Nanobody substitutions against a Eubacteriales winged helix-turn-helix protein

The target was a winged helix-turn-helix domain-containing protein from Eubacteriales, possibly a single domain of the full protein. Its site combined a largely hydrophobic helical face, edged by acidic residues, with the hydrophobic and basic residues at the end of the chain.

Target sequence: MRKKTIDTIPVLSESMKTILSSFSKSRSLPASLVKRSKIILLSSQGFSNQIVATKIGLHYNHVATWRNRFLQALPSLRDIESGTPDKLEEEIRLLLSDRKRSGASPTFTPEQIIRIIDLACKNPCDFGYEASHWSLSLLVTEIKKQGIADRISEKSVSRFLKMR

Starting nanobody (VHH) sequence: QLQLVESGGGLVQPGGSLRLSCEASGFTVRIANMAWYRQAPGKQRELVAFIYDDGEPLYADSVKGRFTISRDNAKNTVYLQMNSLRPEDTAIYYCAKVEFRGGKIMAGYWGKGTPVTVSS

The predicted pose of the binder on its target:
């Protein structure tokens, strides 16, 4: 059966595009950073991971890794852009740098995911809410309150619960 | 009508193994999210293992590396292989079908459970 894969498109602001374009053309930055910037730019144009890998001359898994890492960081980057835009370039540079700094990326462990699933199976009344059913927004609120995750989107919760 | 029947529980010594089975009827496990929960006397029910419809499993930290959830789509059955059992694993184990709509279990069907006792 054909793999159902629609590679998520990172939606970039004009500032992000400008920064990434500058990185992708740099002769002074590390080659890995230049290539990773090209991955994100091509991905934002709607190309699949497979096509991006072909265009850059990288392995498909390498492209997928950096596309997903950038996608997971996008909400944080948008917050930085709206609050402290002068720091946006450095944050993108750090994000696309070698893994020594990447431990700050917003990833969710299997342990976090099973705790979210368990929470969703419980009654909101047990947590002091007057609602009889969870909404995604209420779940996100309680996930943060319980310390399961510091930041999490409704879309992530919906994905972990396989909601329609 | 949906039905879940758990079996395979019993008395076992610490370090022993058991395999729990959950036979489903009224729906197809291949396209469902399925889970094993357990409840010890005087304690809240605990999610132990979960399997997505695509077969990806998740485990509570307390059982990770010792328990394995799996399914046999031809038999419409979900399994929980429990190895290296400890007295703390003593509980009634329940199979569940898990479905979320609006943050709620819409069809959280539970079996009667199968008791597991781990004791010397």
């Amino acid at each position: 059966m054909r793999k159902k894969t629609i590679d998520t498109i990172p939606v970039l602001s004009e500032s992000m595009k400008t920064i990434l374009s500058s990185f992708s053309k740099s002769r002074s930055l590390p080659a890995s950073l230049v290539k990773r910037s090209k991955i994100i730019l091509l991905s934002s144009q709607g190309f699949s991971n497979q096509i991006v890998a072909t265009k850059i001359g990288l392995h498909y898994n390498h492209v997928a890794t950096w596309r997903n890492r950038f996608l997971q960081a996008l909400p944080s980057l948008r917050d930085i852009e709206s609050g402290t835009p002068d720091k946006l370039e450095e944050e993108i540079r750090l994000l696309l740098s070698d893994r020594k700094r990447s431990g700050a990326s917003p990833t969710f462990t299997p342990e976090q995911i099973i705790r979210i699933i368990d929470l969703a199976c419980k009654n909101p009344c047990d947590f002091g809410y007057e609602a009889s059913h969870w909404s995604l927004s209420l779940l996100v609120t309680e996930i943060k309150k319980q310390g399961i995750a510091d930041r999490i989107s409704e879309k992530s919760v919906s994905r972990f619960l396989k909601m329609r | 009508q949906l039905q879940l029947v758990e079996s395979g529980g019993g008395l076992v010594q610490p370090g022993g193994s058991l395999r729990l089975s959950c036979e489903a009827s009224g729906f197809t496990v291949r396209i469902a999210n399925m889970a094993w929960y357990r409840q010890a006397p005087g304690k809240q029910r605990e999610l132990v293992a979960f399997i997505y419809d695509d077969g990806e499993p998740l485990y509570a930290d307390s059982v990770k590396g010792r328990f394995t959830i799996s399914r046999d789509n031809a038999k419409n059955t979900v399994y929980l292989q429990m190895n290296s059992l400890r007295p703390e694993d003593t509980a009634i184990y329940y199979c569940a079908k898990v479905e979320f709509r609006g943050g709620k279990i819409m069809a959280g069907y539970w079996g009667k459970g199968t008791p597991v006792t781990v004791s010397s």

All structures and outcomes were computed: a predicted interface, not an assay, decided each comparison. Each candidate was made from and compared with the best design so far, called the parent. Numbering ran sequentially along each chain, without an antibody scheme.

In the starting model, binder L47, F50 and L58 covered the target helix from P110 to D118, while framework residues D61 and K64 met target E111. Binder Y52 hydrogen-bonded to the backbone of target F160, and binder D53 and D54 paired with target K162. In CDR3, F100 lay against target A120, C121, L161 and M163.

1. The F50S substitution seemed to hurt predicted binding badly. In the parent, this CDR2 phenylalanine rested on target I117; the candidate could not be placed reliably on the target. Serine is small and polar, so it probably left that hydrophobic part of the helix uncovered.

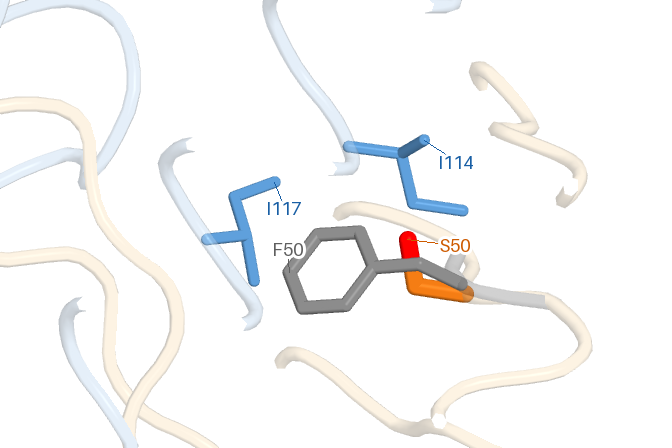
F50S laid onto the parent's pose near target I114 and I117, with the old side chain in gray, the new one in orange and target residues in blue. These views use one predicted model apiece and draw its polar contacts as dashes; a bond that most other predictions lack is treated as absent in the text.

2. The binder bearing F50L was predicted to stick to the target less well than the parent. No dependable pose showed whether leucine still reached target I117. The loss was smaller than with serine, suggesting that hydrophobic character supplied part of what position 50 needed and the ring's size or flat shape supplied the rest.

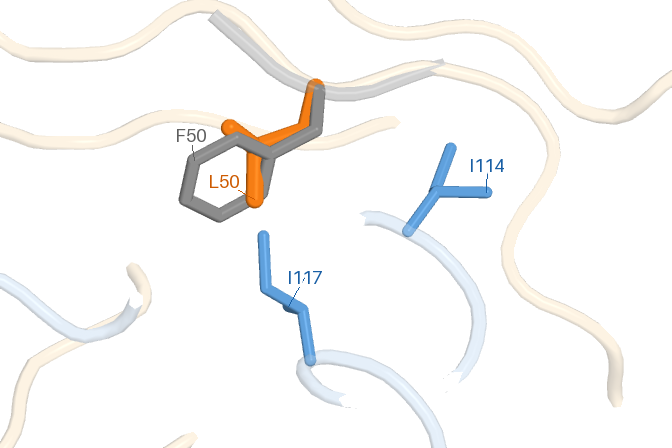
F50L laid onto the parent's pose, beside target I114 and I117.

3. What F50Y+Y52S+G102L did to predicted binding was reduce it. In the parent, binder F50 met target I117, binder Y52 bonded to the target F160 backbone and leaned on K162, and G102 in CDR3 grazed target M163. The candidate's placement was uncertain. Serine was probably too short to replace the tyrosine, but the added hydroxyl at 50 or bulk at 102 could also have contributed.

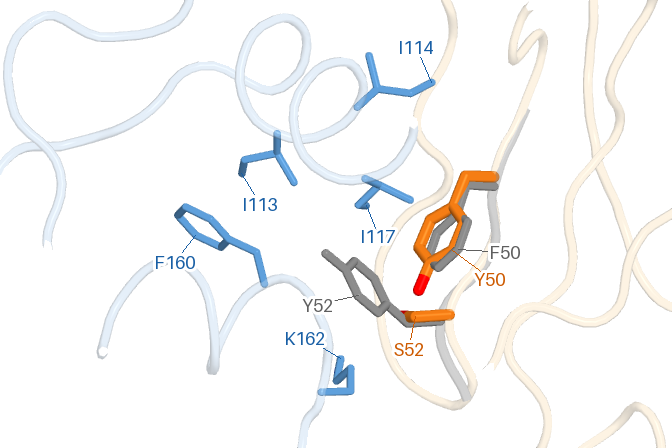
Y52S and F50Y with target I113, I114, I117, F160 and K162.

4. With D53T+Y59F installed, the nanobody was modelled as a roughly equivalent binder, and the parent stayed. Threonine gave up the salt bridge from CDR2 position 53 to target K162, while phenylalanine at 59 skimmed target I114 as tyrosine had. Binder V98 gained contact with target C121. The salt bridge appeared dispensable, although the other changes may have offset its loss.

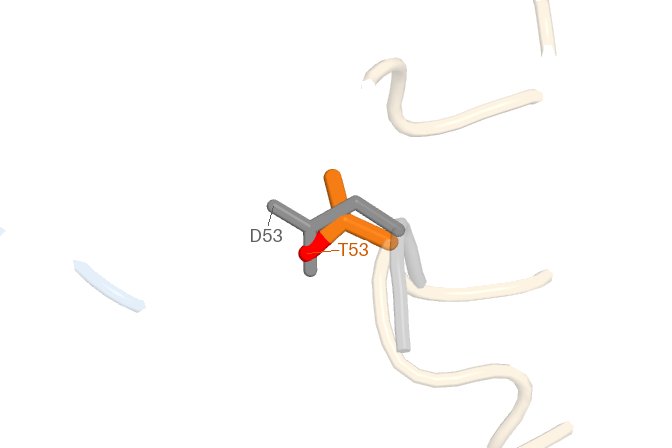
D53T with the parent laid onto the new pose and no target residue near enough to be drawn.

5. The D54E candidate's predicted grip was about as tight as before, and the substitution was not kept. Aspartate in CDR2 had formed a salt bridge with target K162, whereas the longer glutamate only brushed it. The bridge from binder K64 to target E111 also disappeared, suggesting that neither charge pair contributed much here.

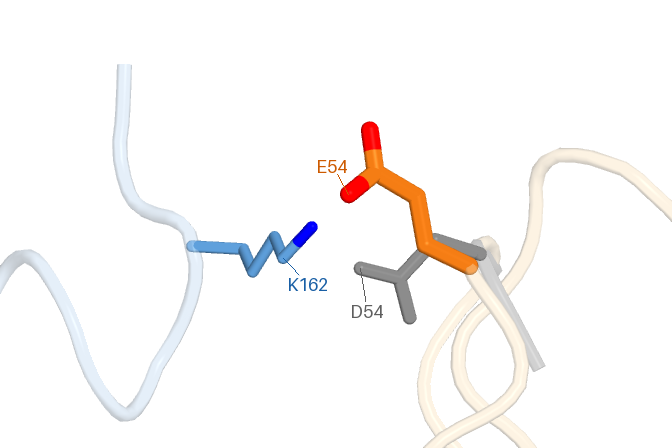
D54E beside target K162.

6. The L58Y+F100N change seemed to do severe harm to computed binding. L58 in CDR2 had fitted against target P110, I113 and I114, and F100 in CDR3 against target A120, C121, L161 and M163. No trustworthy pose emerged for the candidate. Tyrosine may have crowded the helix, and polar asparagine would poorly replace a ring on a nonpolar patch, but their effects could not be separated.

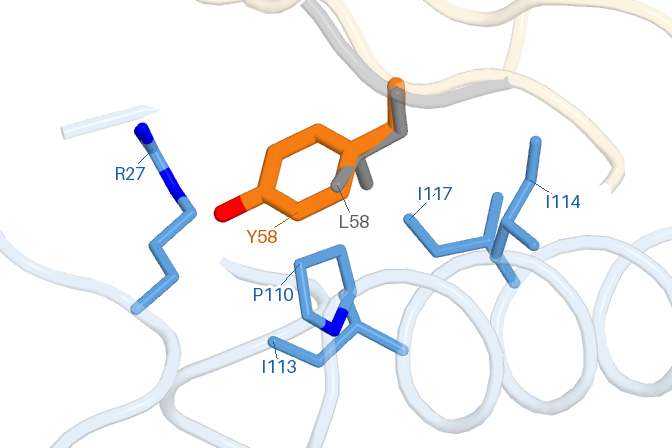
L58Y with target R27, P110, I113, I114 and I117.

7. The binder bearing I31T+I105A+M106Q was predicted to stick better than the parent and replaced it. In CDR3, isoleucine at 105 had only grazed target C121, whereas alanine settled against target A120. Position 106 gained a light touch on target C121, and position 31 in CDR1 had no lasting contact in either form. Binder D61 gained a backbone hydrogen bond to target E111, while binder Y52 lost its packing on target K162, binder F100 left target A120, and binder K64 lost its salt bridge. The smaller residue at 105 may have let CDR3 sit more comfortably, though it was not tested alone.

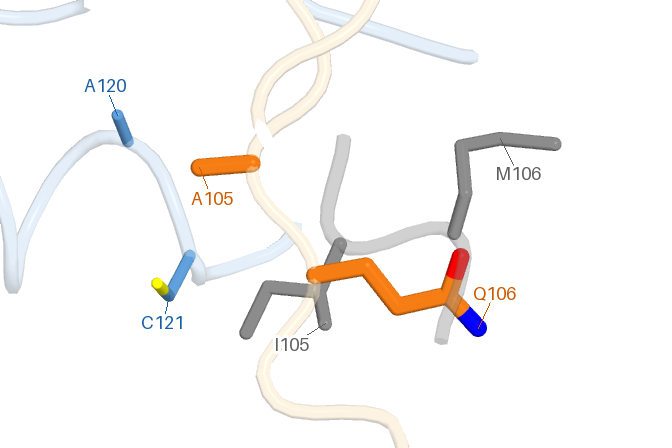
I105A and M106Q near target A120 and C121, with the earlier binder laid onto the new pose.

8. What D53P+V98I did to modelled binding was improve it, and both substitutions were carried forward. Binder D53, by then paired with target R27 and K162, became a proline resting against target R164. In CDR3, the extra carbon of isoleucine at 98 turned a marginal touch on target C121 into packing. Binder K64 regained its bridge to target E111, while binder D61 lost its backbone bond and binder Y52 lost contact with target R27. Proline may have steadied CDR2 and isoleucine may have filled a gap; either could account for the gain.

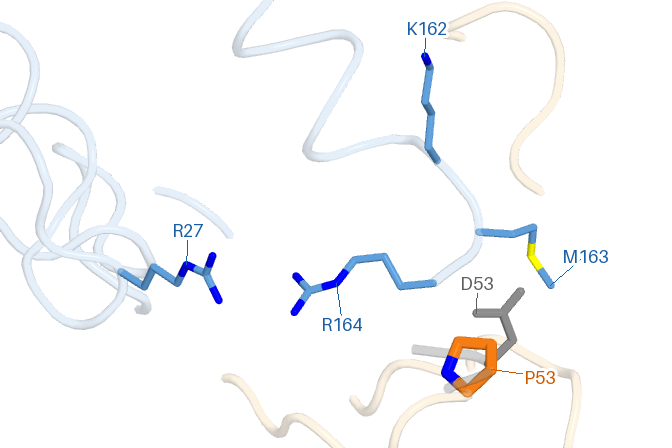
D53P with target R27, K162, M163 and R164.

9. With P53L+F100D installed, the nanobody was predicted to be a far inferior binder. The parent's P53 had met target R164, and its F100 had by then settled against target I117, L161 and K162. The candidate had no reliable placement. Putting a carboxylate on that mostly nonpolar surface was a likely cost, although losing the rigid proline may also have mattered.

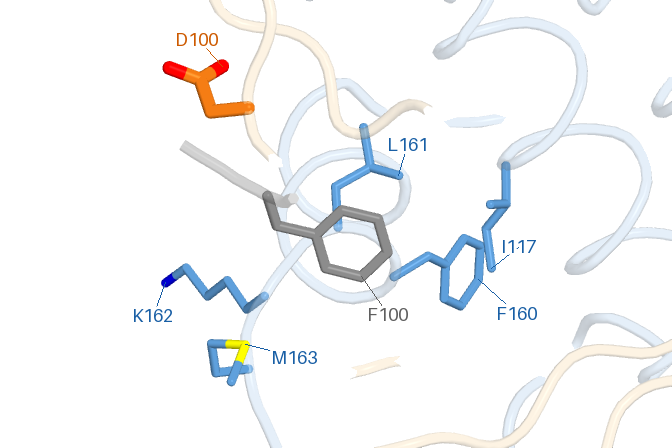
F100D laid onto the parent's pose, among target I117, F160, L161, K162 and M163.

10. The P53S+A105L+G108D candidate's computed grip was looser than the parent's. Serine at 53 lost the proline's contact with target R164. Alanine at 105 had met target A120 and C121, but leucine kept only C121, and binder F100 came away from target K162. Position 108 in CDR3 made no stable contact before or after. Reduced packing was a plausible cause, though replacing a glycine could also have altered the loop.

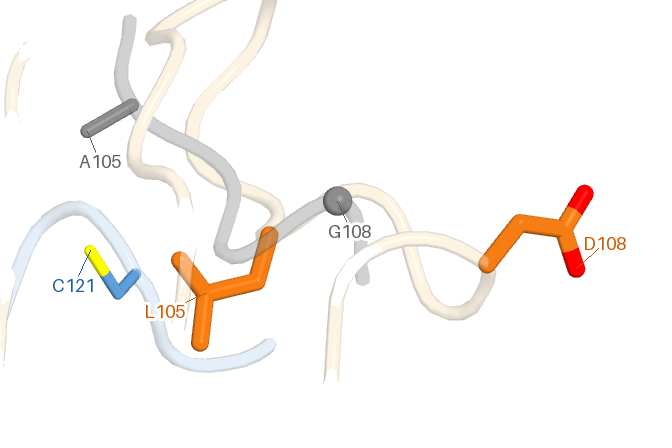
A105L and G108D with target C121, the parent laid onto the new pose.

11. The Y59K+F100W+A105Y change seemed to hurt predicted binding greatly. Tryptophan at 100 kept target L161 but exchanged I117 and K162 for A120 and L139. Tyrosine at 105 met target A120 and C121 as alanine had, and position 59 remained at the fringe of the helix. Binder K64 lost its hold on target E111, to which binder D61 gained a backbone bond. The larger rings may have crowded CDR3 out of its earlier fit, although an effect of the new lysine could not be excluded.

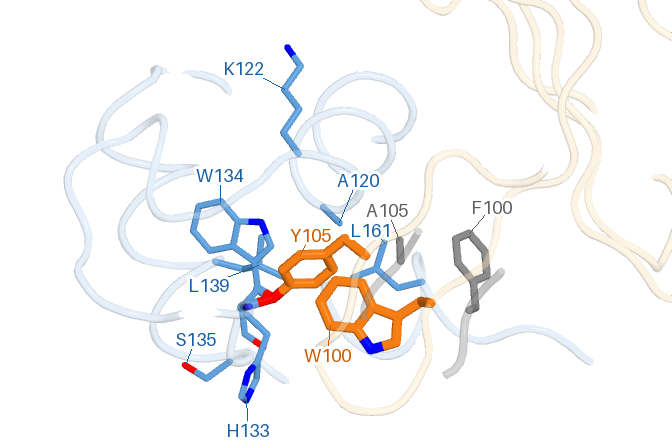
F100W and A105Y with nearby target residues, including A120, W134, L139 and L161.

12. The binder bearing F50Y+L58R+F100D was expected to stick far worse than the parent. Binder F50 had covered target I114 and I117, binder L58 had covered target P110, I113 and I114, and binder F100 had spanned target I117, L161 and K162. The candidate's pose was too uncertain to show new contacts. Adding a hydroxyl and charged groups probably disrupted this hydrophobic core, with no single substitution identifiable as the cause.

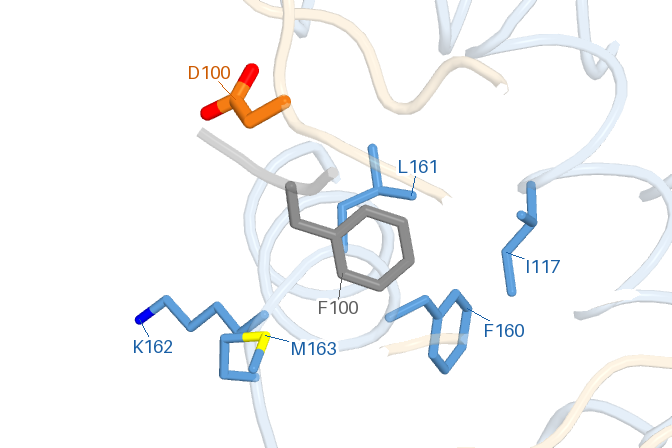
F100D overlaid on the parent's pose, with target I117, F160, L161, K162 and M163.

13. What A107V did to predicted binding was improve it, and this candidate became the parent. Alanine at this CDR3 position had scarcely reached target C121, whereas valine packed against it. Because the substitution came alone, the gain could be assigned to it. A small branched side chain apparently filled spare room beside the fairly nonpolar cysteine.

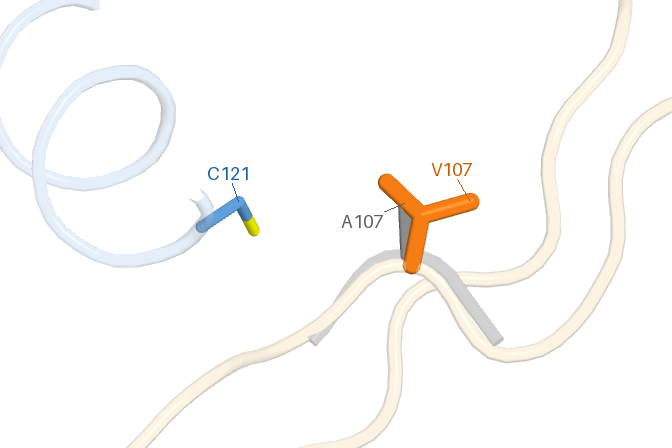
A107V beside target C121.

14. With E56D+I98F+V107W installed, the nanobody was modelled as a much poorer binder. Shortening E56 in CDR2 removed its salt bridge to target R164. The aromatic residues at 98 and 107 still met target C121, and binder K104 gained contact with target H133. However, binder F50 left target I114, and target R164 lost its packing with binder P53 and its backbone bond with binder D54. Excess bulk around the cysteine may have shifted the binder, and the shorter acid may have added to the loss.

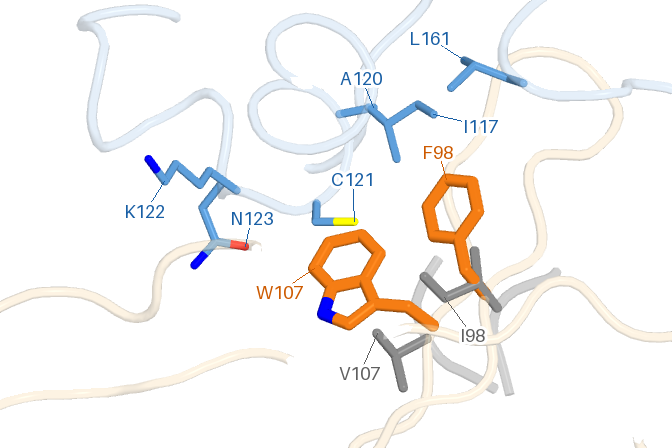
I98F and V107W with target I117, A120, C121, K122, N123 and L161.

15. The P53Q+L58M+A105Y candidate's predicted grip was far looser than before. Methionine at 58 kept leucine's contacts with target P110, I113 and I114. Tyrosine at 105 kept target A120 and added packing and a hydrogen bond at target L161, the bond going to its backbone. Glutamine at 53 lost target R164, and binder Y52 and D54 switched from that arginine to target K162, which also paired with binder E56. The new contacts evidently did not compensate, perhaps because CDR2 fitted better against R164 or because tyrosine strained CDR3.

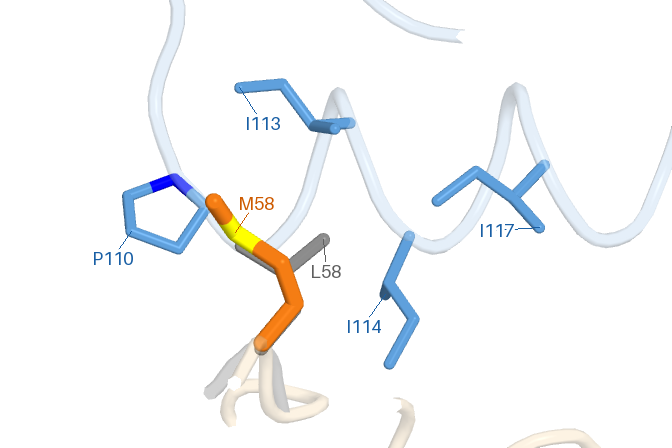
L58M with target P110, I113, I114 and I117.

16. The Y52R substitution seemed to hurt modelled binding severely. Arginine preserved the hydrogen bond to the target F160 backbone but lay against target M163 instead of R164. Target R164 also lost its backbone bond with binder D54 and its salt bridge with binder E56. New backbone bonds from binder L47 and D61 to target D118 and E111 did not make up for this. A flexible, positive side chain probably suited the basic tail less well than an aromatic ring.

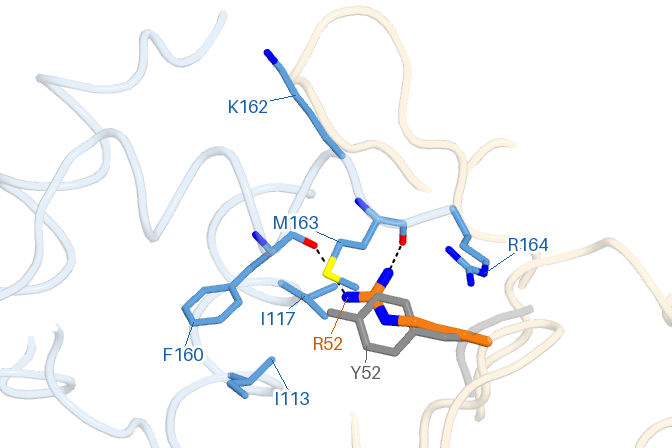
Y52R with target I113, I117, F160, K162, M163 and R164.

The best design was candidate 13, which carried I31T+D53P+V98I+I105A+M106Q+A107V. Its predicted binding was far better than that of the starting nanobody, and its interface was modelled with confidence.

Final sequence: QLQLVESGGGLVQPGGSLRLSCEASGFTVRTANMAWYRQAPGKQRELVAFIYPDGEPLYADSVKGRFTISRDNAKNTVYLQMNSLRPEDTAIYYCAKIEFRGGKAQVGYWGKGTPVTVSS

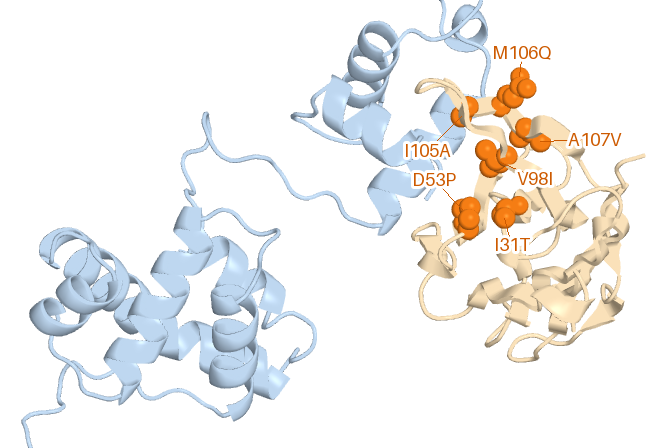
The whole final complex, with the target in pale blue, the binder in pale orange and side chains that differ from the start as orange spheres.

Overall, the predictions favored a hydrophobic core, with binder L47, F50 and L58 along the target helix around I113, I114 and I117, and binder F100 reaching from target I117 to L161, K162 and M163. The evidence for phenylalanine at 50 was direct; positions 58 and 100 changed only in combinations, and 47 was never varied. Around target A120 and C121, the favored binder side chains were modest and aliphatic: I98, A105 and, most clearly, V107. At the target's tail, the predictions favored binder Y52 bonded to the target F160 backbone, with binder P53, D54 and E56 gathered around target R164. Salt bridges to target K162 appeared less important.

The predictions argued against serine or leucine at binder position 50 and arginine at 52. On the weaker evidence of combined substitutions, they also argued against polar or charged residues at 100, large rings at 98, 105 and 107, tryptophan at 100, and CDR2 changes that gave up contact with target R164.